Antibody substitutions at the surface of a proline-tRNA ligase editing protein

The starting design is an antibody Fv whose heavy chain (HC) and light chain (LC) sit over a helix and the adjoining loops of a proline-tRNA ligase editing protein from unclassified Pelagibacteraceae. All structures and outcomes here come from computational predictions of the interface, and none is measured.

Target sequence, possibly a single domain: MSINSVTKHLSEIAPDLIVIEHEKETASAEEAAEVHGVYVGQIVKTMALVVEDPILVMIAGDMKLDNKKYKTTFNKKAKMLNPEDTMKITSHPVGGVCPFGLPEKLKIYADISLNDYEKVIPAAGSRNSSVIVDRARLISLLDAKIIDVSVKK

Starting design: VH: EVQLLESGPELVRLGASVKVSCKASGYTFLYSLIYWVKQSHGKSLEWIGYINVLLGFTSYNQKFKGKATLTVDKSSSTAFMHLNSLTSEDSAVYYCARRLIIGVDSNVIRYWGQGTSVTVSS VL: DIVMTQAAPSVPVTPGESVSISCRSSKSVKKLSGKYLLYWFLQRPGQSPQLLIYRASNRFSGVPDRFSGSGSGTAFTLRISKVEAEDVGVYYCMQKSELSVTFGGGTKLDVK

The predicted pose of the binder on its target:
Amino acid sequence: MSINSVTKHLSEIAPDLIVIEHEKETASAEEAAEVHGVYVGQIVKTMALVVEDPILVMIAGDMKLDNKKYKTTFNKKAKMLNPEDTMKITSHPVGGVCPFGLPEKLKIYADISLNDYEKVIPAAGSRNSSVIVDRARLISLLDAKIIDVSVKK
Amino acid sequence: EVQLLESGPELVRLGASVKVSCKASGYTFLYSLIYWVKQSHGKSLEWIGYINVLLGFTSYNQKFKGKATLTVDKSSSTAFMHLNSLTSEDSAVYYCARRLIIGVDSNVIRYWGQGTSVTVSS
Amino acid sequence: DIVMTQAAPSVPVTPGESVSISCRSSKSVKKLSGKYLLYWFLQRPGQSPQLLIYRASNRFSGVPDRFSGSGSGTAFTLRISKVEAEDVGVYYCMQKSELSVTFGGGTKLDVK
């Protein structure tokens, strides 16, 4: 169960970070922002993509991936994992993907769009869970590399 | 059980400030959005703003920007609304109201304080 | 900057009759996951508001089934069938937008 793996991981690296489980789904950035009463840009969308190996890319909830910037950064066209492979590789369903509690280590990237807010809200491994965390701490905990691959929706 | 208790009635001078409190009980305060609502005598409800307790994030009705300031004290489970530069138009009953982000019916503003009467005198 | 309008400030009613209360918005009310973010509250005399209907048509827990909500886009209705004396008070619609809420002007139900 992917919430359990996230909770276990956080208990090891950041025990003060608590997984918040909601009654209703927060699978889209708009749903998550509504529940928390915050800007959509404070929501973190975690996308599972493939370069040579699977990677995770975090972008702000009010942004979308830009294919040209992505290709410049990775020298490959953006290729999203399908829902089945996303579950296999991350143990998280689409709409609940986050970089915590992964069964295997993945390269994790953070888009500069996350810089707009001090606190951000990624999903926490299910379609109705979230974690509130300082942006700088999120990047530090994950050893995420900073990139610029998004544009406004 | 009653979950929001507001501070008592206030009689204040023109140009002064007032701080209304809203003490939460019965539920985890951290997972709350606290809304503040104004009701002038014989008039409708008017939203002032809300604060997300855990984040400290605030959103204000444009009409009340600069007039109202919303804060929380997590250790006492209390939300506060500060009104500055009071005029007679600020005389009203002020409600706090609470929405949870967890649990059953978490998406609704279901809990209301009893209201705090503020009277601005010359 | 959405304006919520309840055109009727007051509606007289006799117990046992049915009544409808209208609410209109200046712009389409936000729809999220197929549901409009539109809410109805009752404020009885001397009391704080209480929630009746959420997301346009869902009765809140403990609200009698004589209360129902309907509507879409910019036009919403609260219907009260077989009005009871305890239903006296002011009914407010409220919309939620991205970071704000707006109340309608209220409709007083004057139960005779």

Numbering is sequential along each chain, and residues without an HC or LC label belong to the target. On the acidic helix, LC L32 lies against E30, E31 and E34, LC S33 hydrogen-bonds to E31, and LC K96 and HC R99 form salt bridges with E34. HC L33 rests on H36, while HC N52 and HC Y50 hydrogen-bond to the backbone of H36 and G37, respectively. HC F57 and LC L99 cover loop residues V38 and Y39, HC L54 and HC L55 reach strand residue I132, and CDR-H3 follows the loop from I20 to E23. Each round is compared with the reference, the best design up to that point.

Round 1 combines HC Y50F and HC I101Y, and predicted affinity is far lower. In the reference, the CDR-H2 tyrosine bonds to G37, and the CDR-H3 isoleucine lies against I20 and V35 with its backbone bonded to H22. The variant cannot be placed reliably, so its contacts are unknown. Loss of the hydroxyl at HC 50 and crowding at HC 101 are both plausible causes.

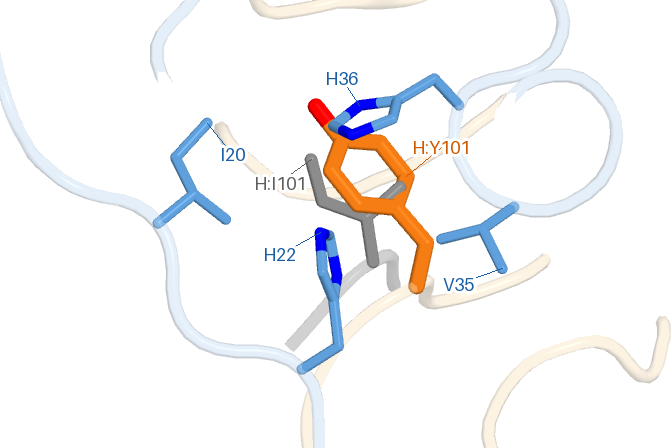
HC I101Y near target I20, H22, V35 and H36, with the old side chain gray, the new one orange and target residues blue. Only one of the repeated predictions is pictured each time, with dashes for its possible hydrogen bonds; the text counts only contacts that most of the models share.

With HC I102T and LC L99I, round 2 is predicted to bind better and becomes the reference. HC 102 only grazes I20 and E21 as either residue. LC 99, in CDR-L3, still covers V38 and Y39, and neighboring LC E98 gains contact with Y39. The differently branched side chain may help seat this loop, although the two substitutions are not tested separately.

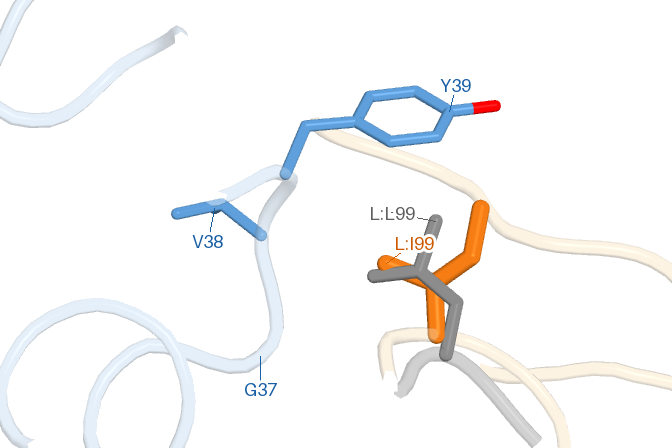
LC L99I beside target G37, V38 and Y39.

Round 3 introduces LC L32F and LC Y39D in CDR-L1, and predicted binding is sharply reduced. The leucine spans E30, E31 and E34 in the reference, while the tyrosine only brushes E34. No dependable pose emerges for the variant. A rigid ring may fit the helix poorly, and an aspartate near E34 could be repelled.

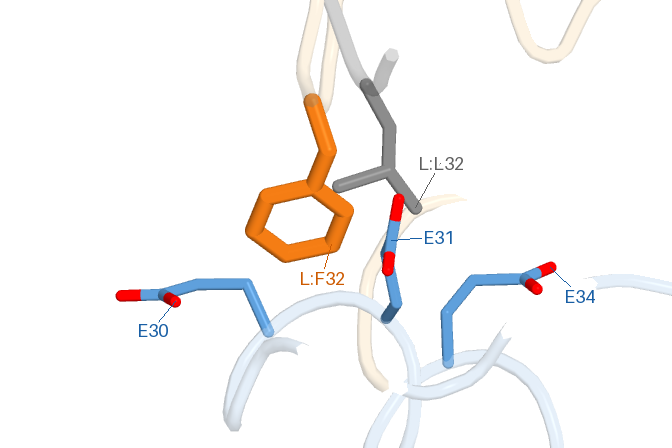
LC L32F near target E30, E31 and E34.

In round 4, HC L55I and the reversion LC I99L leave predicted binding essentially unchanged, and neither is kept. HC 55 still contacts K119 and I132, and LC 99 still contacts V38 and Y39. LC E98 loses its contact with Y39 and a hydrogen bond to the V40 backbone, while HC T102 gains one to the E21 backbone. These shifts may offset each other.

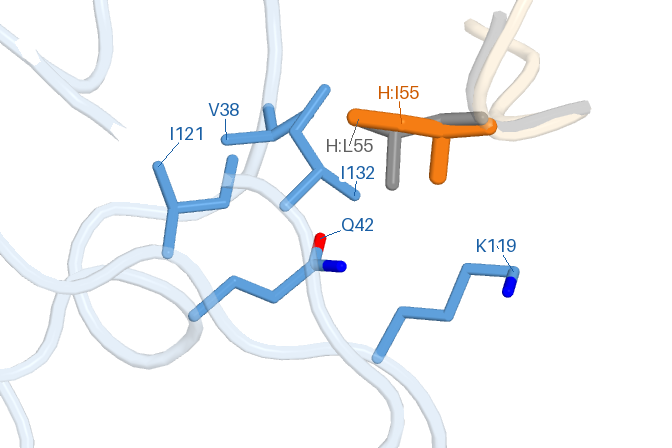
HC L55I among target V38, Q42, K119, I121 and I132.

Round 5, carrying HC Y50Q and LC I99F, is a much poorer predicted binder. Glutamine scarcely reaches G37, giving up the tyrosine's packing and hydrogen bond. The phenylalanine keeps Y39 but loses V38, and LC E98 lets go of Y39 and V40. Glycine leaves its backbone exposed, which probably suits a flat ring tipped with a hydroxyl, but either substitution could account for the decline.

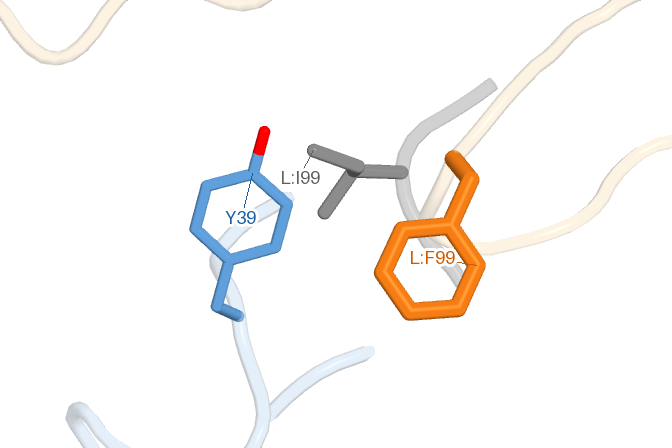
LC I99F beside target Y39, with the old binder laid onto the new pose.

Round 6 pairs HC I101Q with LC E98S, and the predicted effect is strongly negative. The isoleucine contacts V35 and H36 and bonds through its backbone to H22. Glutamine keeps V35 and hydrogen-bonds to H36, but the H22 bond disappears. The shorter LC S98 exchanges Y39 and V40 for contact with A33 and a bond to the V38 backbone, and HC F57 loses Q42. The new polar contacts apparently do not replace what is lost.

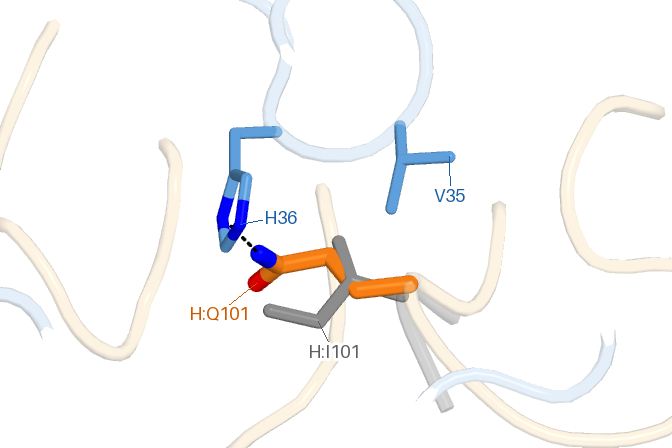
HC I101Q beside target V35 and H36.

HC L54I and LC L32D give a lower predicted affinity in round 7. HC 54 stays against I132, whereas the aspartate trades the leucine's packing along the helix for a negative charge near E30. The bond from LC S33 to E31 and the salt bridge from HC R99 to E34 also disappear. Repulsion from the acidic helix is the likelier explanation.

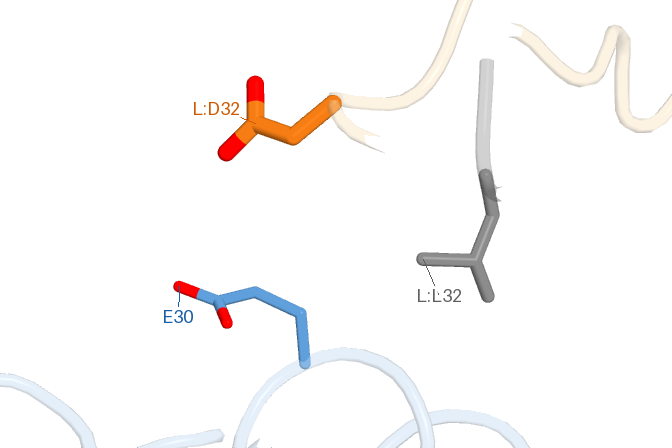
LC L32D near target E30, with the old binder laid onto the new pose.

Round 8 makes the substitutions HC S106Q and LC L32I, and predicted binding is improved, so both are carried forward. Where serine hardly meets E23, the longer glutamine lies against it and bonds to its backbone. Isoleucine preserves the contacts with E30, E31 and E34. HC N107 gains a hydrogen bond to E34 and contact with V35, although the HC R99 salt bridge is lost. A closer fit of CDR-H3 may underlie the gain.

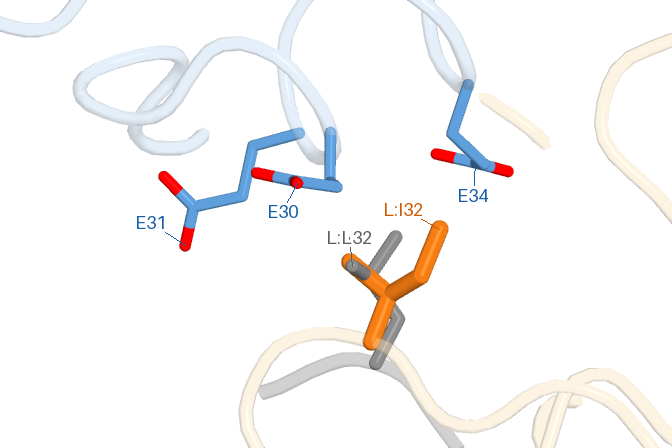
LC L32I against target E30, E31 and E34.

The round 9 variant, with HC G103L and HC N107D, is predicted to bind worse. Leucine adds packing against E23, which glycine only skims, but HC Q106 loses its hold there. Aspartate gives up the asparagine's E34 hydrogen bond and V35 contact and sets a negative charge beside E34. That repulsion may outweigh the return of the HC R99 salt bridge.

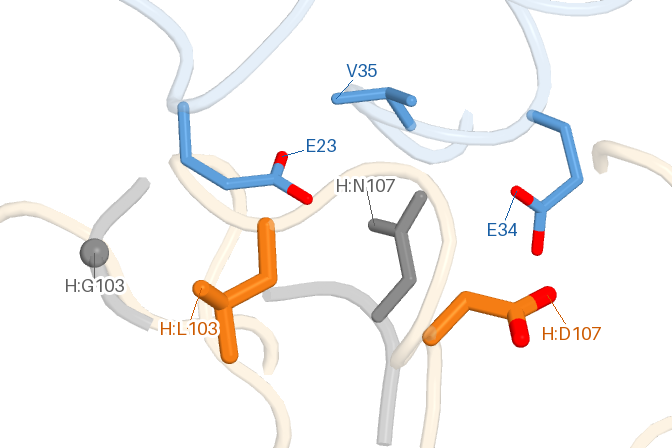
HC N107D and HC G103L near target E23, E34 and V35.

For LC Y39R and LC I99F in round 10, predicted affinity is much lower. Despite its complementary charge, arginine finds no lasting partner, where tyrosine lightly touches E34. Phenylalanine keeps both V38 and Y39 this time, but HC F57 loses Q42 and HC N107 loses E34 and V35. Both rounds containing LC I99F fare badly, which suggests that the ring is too bulky, though it is never tested alone.

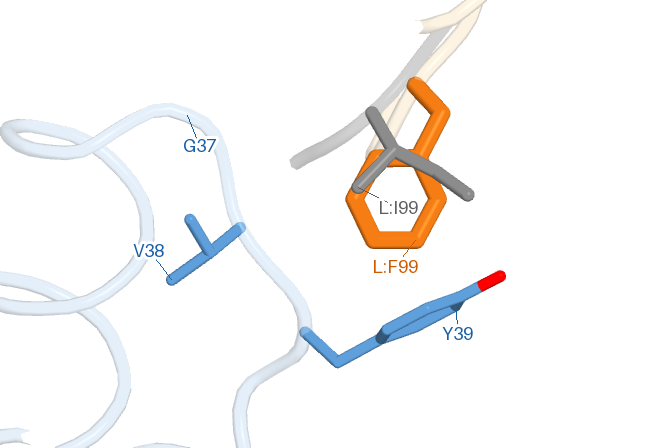
LC I99F beside target G37, V38 and Y39.

Round 11 tests LC S33Y with LC K96R and is predicted to bind far worse. Tyrosine replaces the serine's hydrogen bond to E31 with packing, while arginine retains the E34 salt bridge and adds contact there. The lost bond may matter, but the contacts do not explain so large a drop.

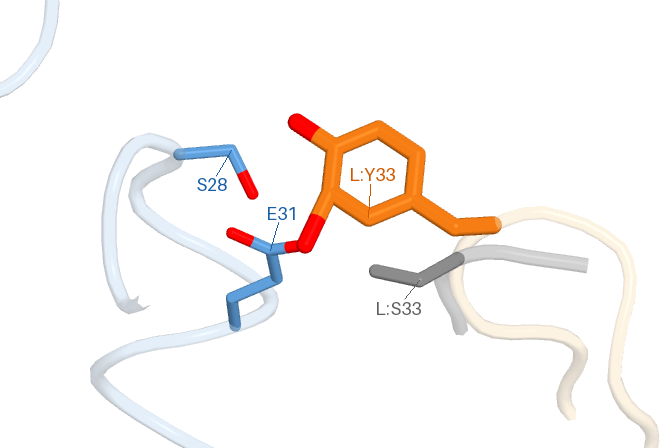
LC S33Y near target S28 and E31.

HC L33I, HC L55I and HC G103L make round 12 a better predicted binder and the new reference. HC 33, in CDR-H1, stays on H36, and HC 55 stays on K119 and I132. Leucine at HC 103 again lies against E23, and again HC L54 gains I20 while HC Q106 releases E23. Here HC T102 and HC V104 also form backbone hydrogen bonds with E23, which may explain the gain. The contrast with round 9 points to HC N107D as the liability there, without isolating it.

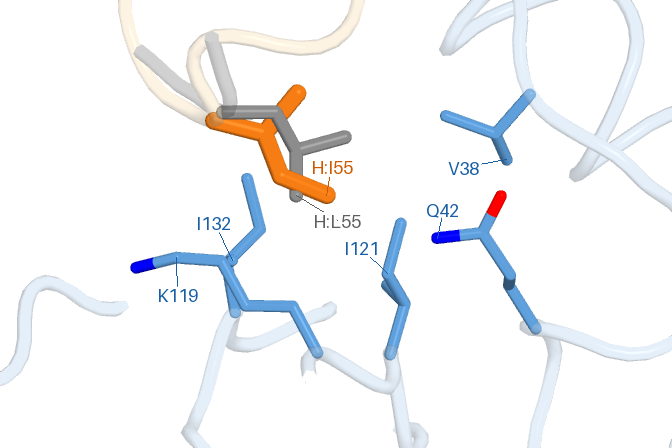
HC L55I among target V38, Q42, K119, I121 and I132.

Round 13 applies HC L54I and HC I55F, with no clear change in predicted affinity, and the reference stands. HC 54 keeps I20 and I132. The phenylalanine retains K119 and I132, extends to V38 and I121, and bonds through its backbone to K119. This patch appears to accept several hydrophobic shapes without rewarding extra contact.

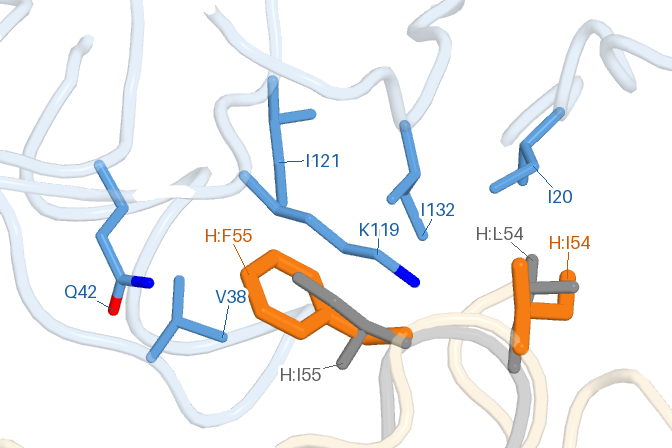
HC I55F and HC L54I near target I20, V38, Q42, K119, I121 and I132.

With HC Y31H and HC N52S in round 14, predicted binding is about the same, and neither is retained. Histidine loses the tyrosine's faint contact with I18 and I20. Serine drops the asparagine's bond to the H36 backbone, and HC I33 also leaves H36. These contacts seem to contribute little in this design.

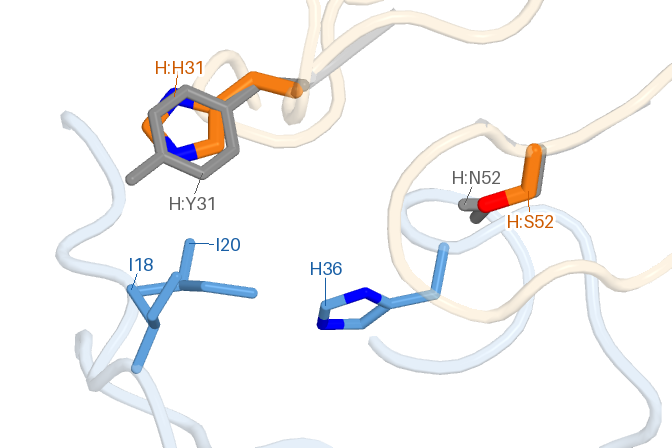
HC N52S and HC Y31H near target I18, I20 and H36.

Round 15 combines HC L30Q, HC D105N and LC R55Y, and predicted binding is greatly reduced. HC 30 loses a marginal contact with I18, and LC 55, in CDR-L2, loses its slight reach to E31 and E34. Although close to acidic E23, HC D105 bonds to that residue through its backbone and forms a salt bridge with K24. Asparagine keeps neither interaction, and the HC T102 bond to E23 and the HC V104 contacts with K24 and T26 also go. The salt bridge may anchor CDR-H3, though the other substitutions could contribute.

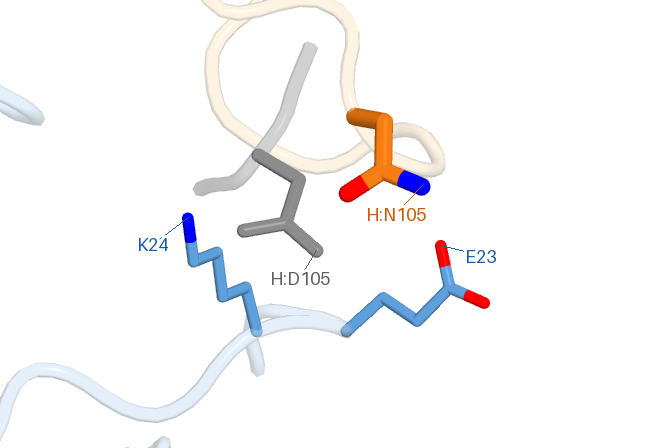
HC D105N near target E23 and K24.

The best design overall comes from round 12 and is predicted to bind far better than the starting design. It carries HC L33I, L55I, I102T, G103L and S106Q, with LC L32I and L99I.

Final design: VH: EVQLLESGPELVRLGASVKVSCKASGYTFLYSIIYWVKQSHGKSLEWIGYINVLIGFTSYNQKFKGKATLTVDKSSSTAFMHLNSLTSEDSAVYYCARRLITLVDQNVIRYWGQGTSVTVSS VL: DIVMTQAAPSVPVTPGESVSISCRSSKSVKKISGKYLLYWFLQRPGQSPQLLIYRASNRFSGVPDRFSGSGSGTAFTLRISKVEAEDVGVYYCMQKSEISVTFGGGTKLDVK

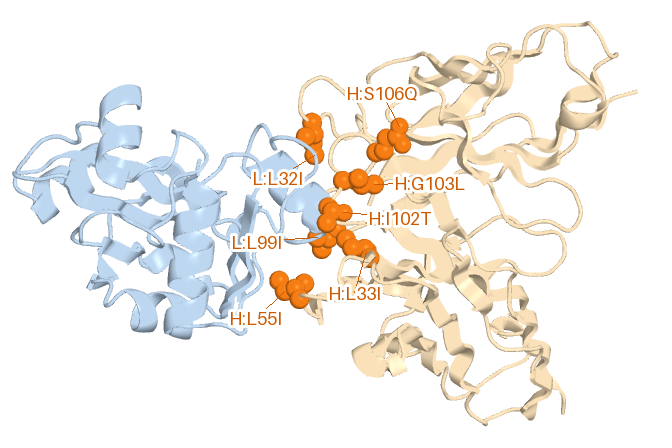
The whole final complex, with the target pale blue, the binder pale orange and side chains that differ from the start as orange spheres.

Because substitutions are tested in groups, individual preferences remain inferences. Along the acidic helix, the predictions favor a branched aliphatic residue at LC 32, serine at LC 33, and lysine at LC 96 and neutral asparagine at HC 107 to meet E34. Across G37 to V40, they favor tyrosine at HC 50, glutamate at LC 98 and isoleucine or leucine at LC 99, with HC F57 retained throughout. In CDR-H3, they favor isoleucine at HC 101, backbone hydrogen bonds to H22 and E23, and aspartate at HC 105 facing K24. The patch around I132 accepts varied hydrophobic residues at HC 54 and HC 55. The predictions argue against new acidic side chains near E30 or E34, replacement of LC Y39 with a charged residue, and aromatic rings at LC 32, LC 33, LC 99 or HC 101.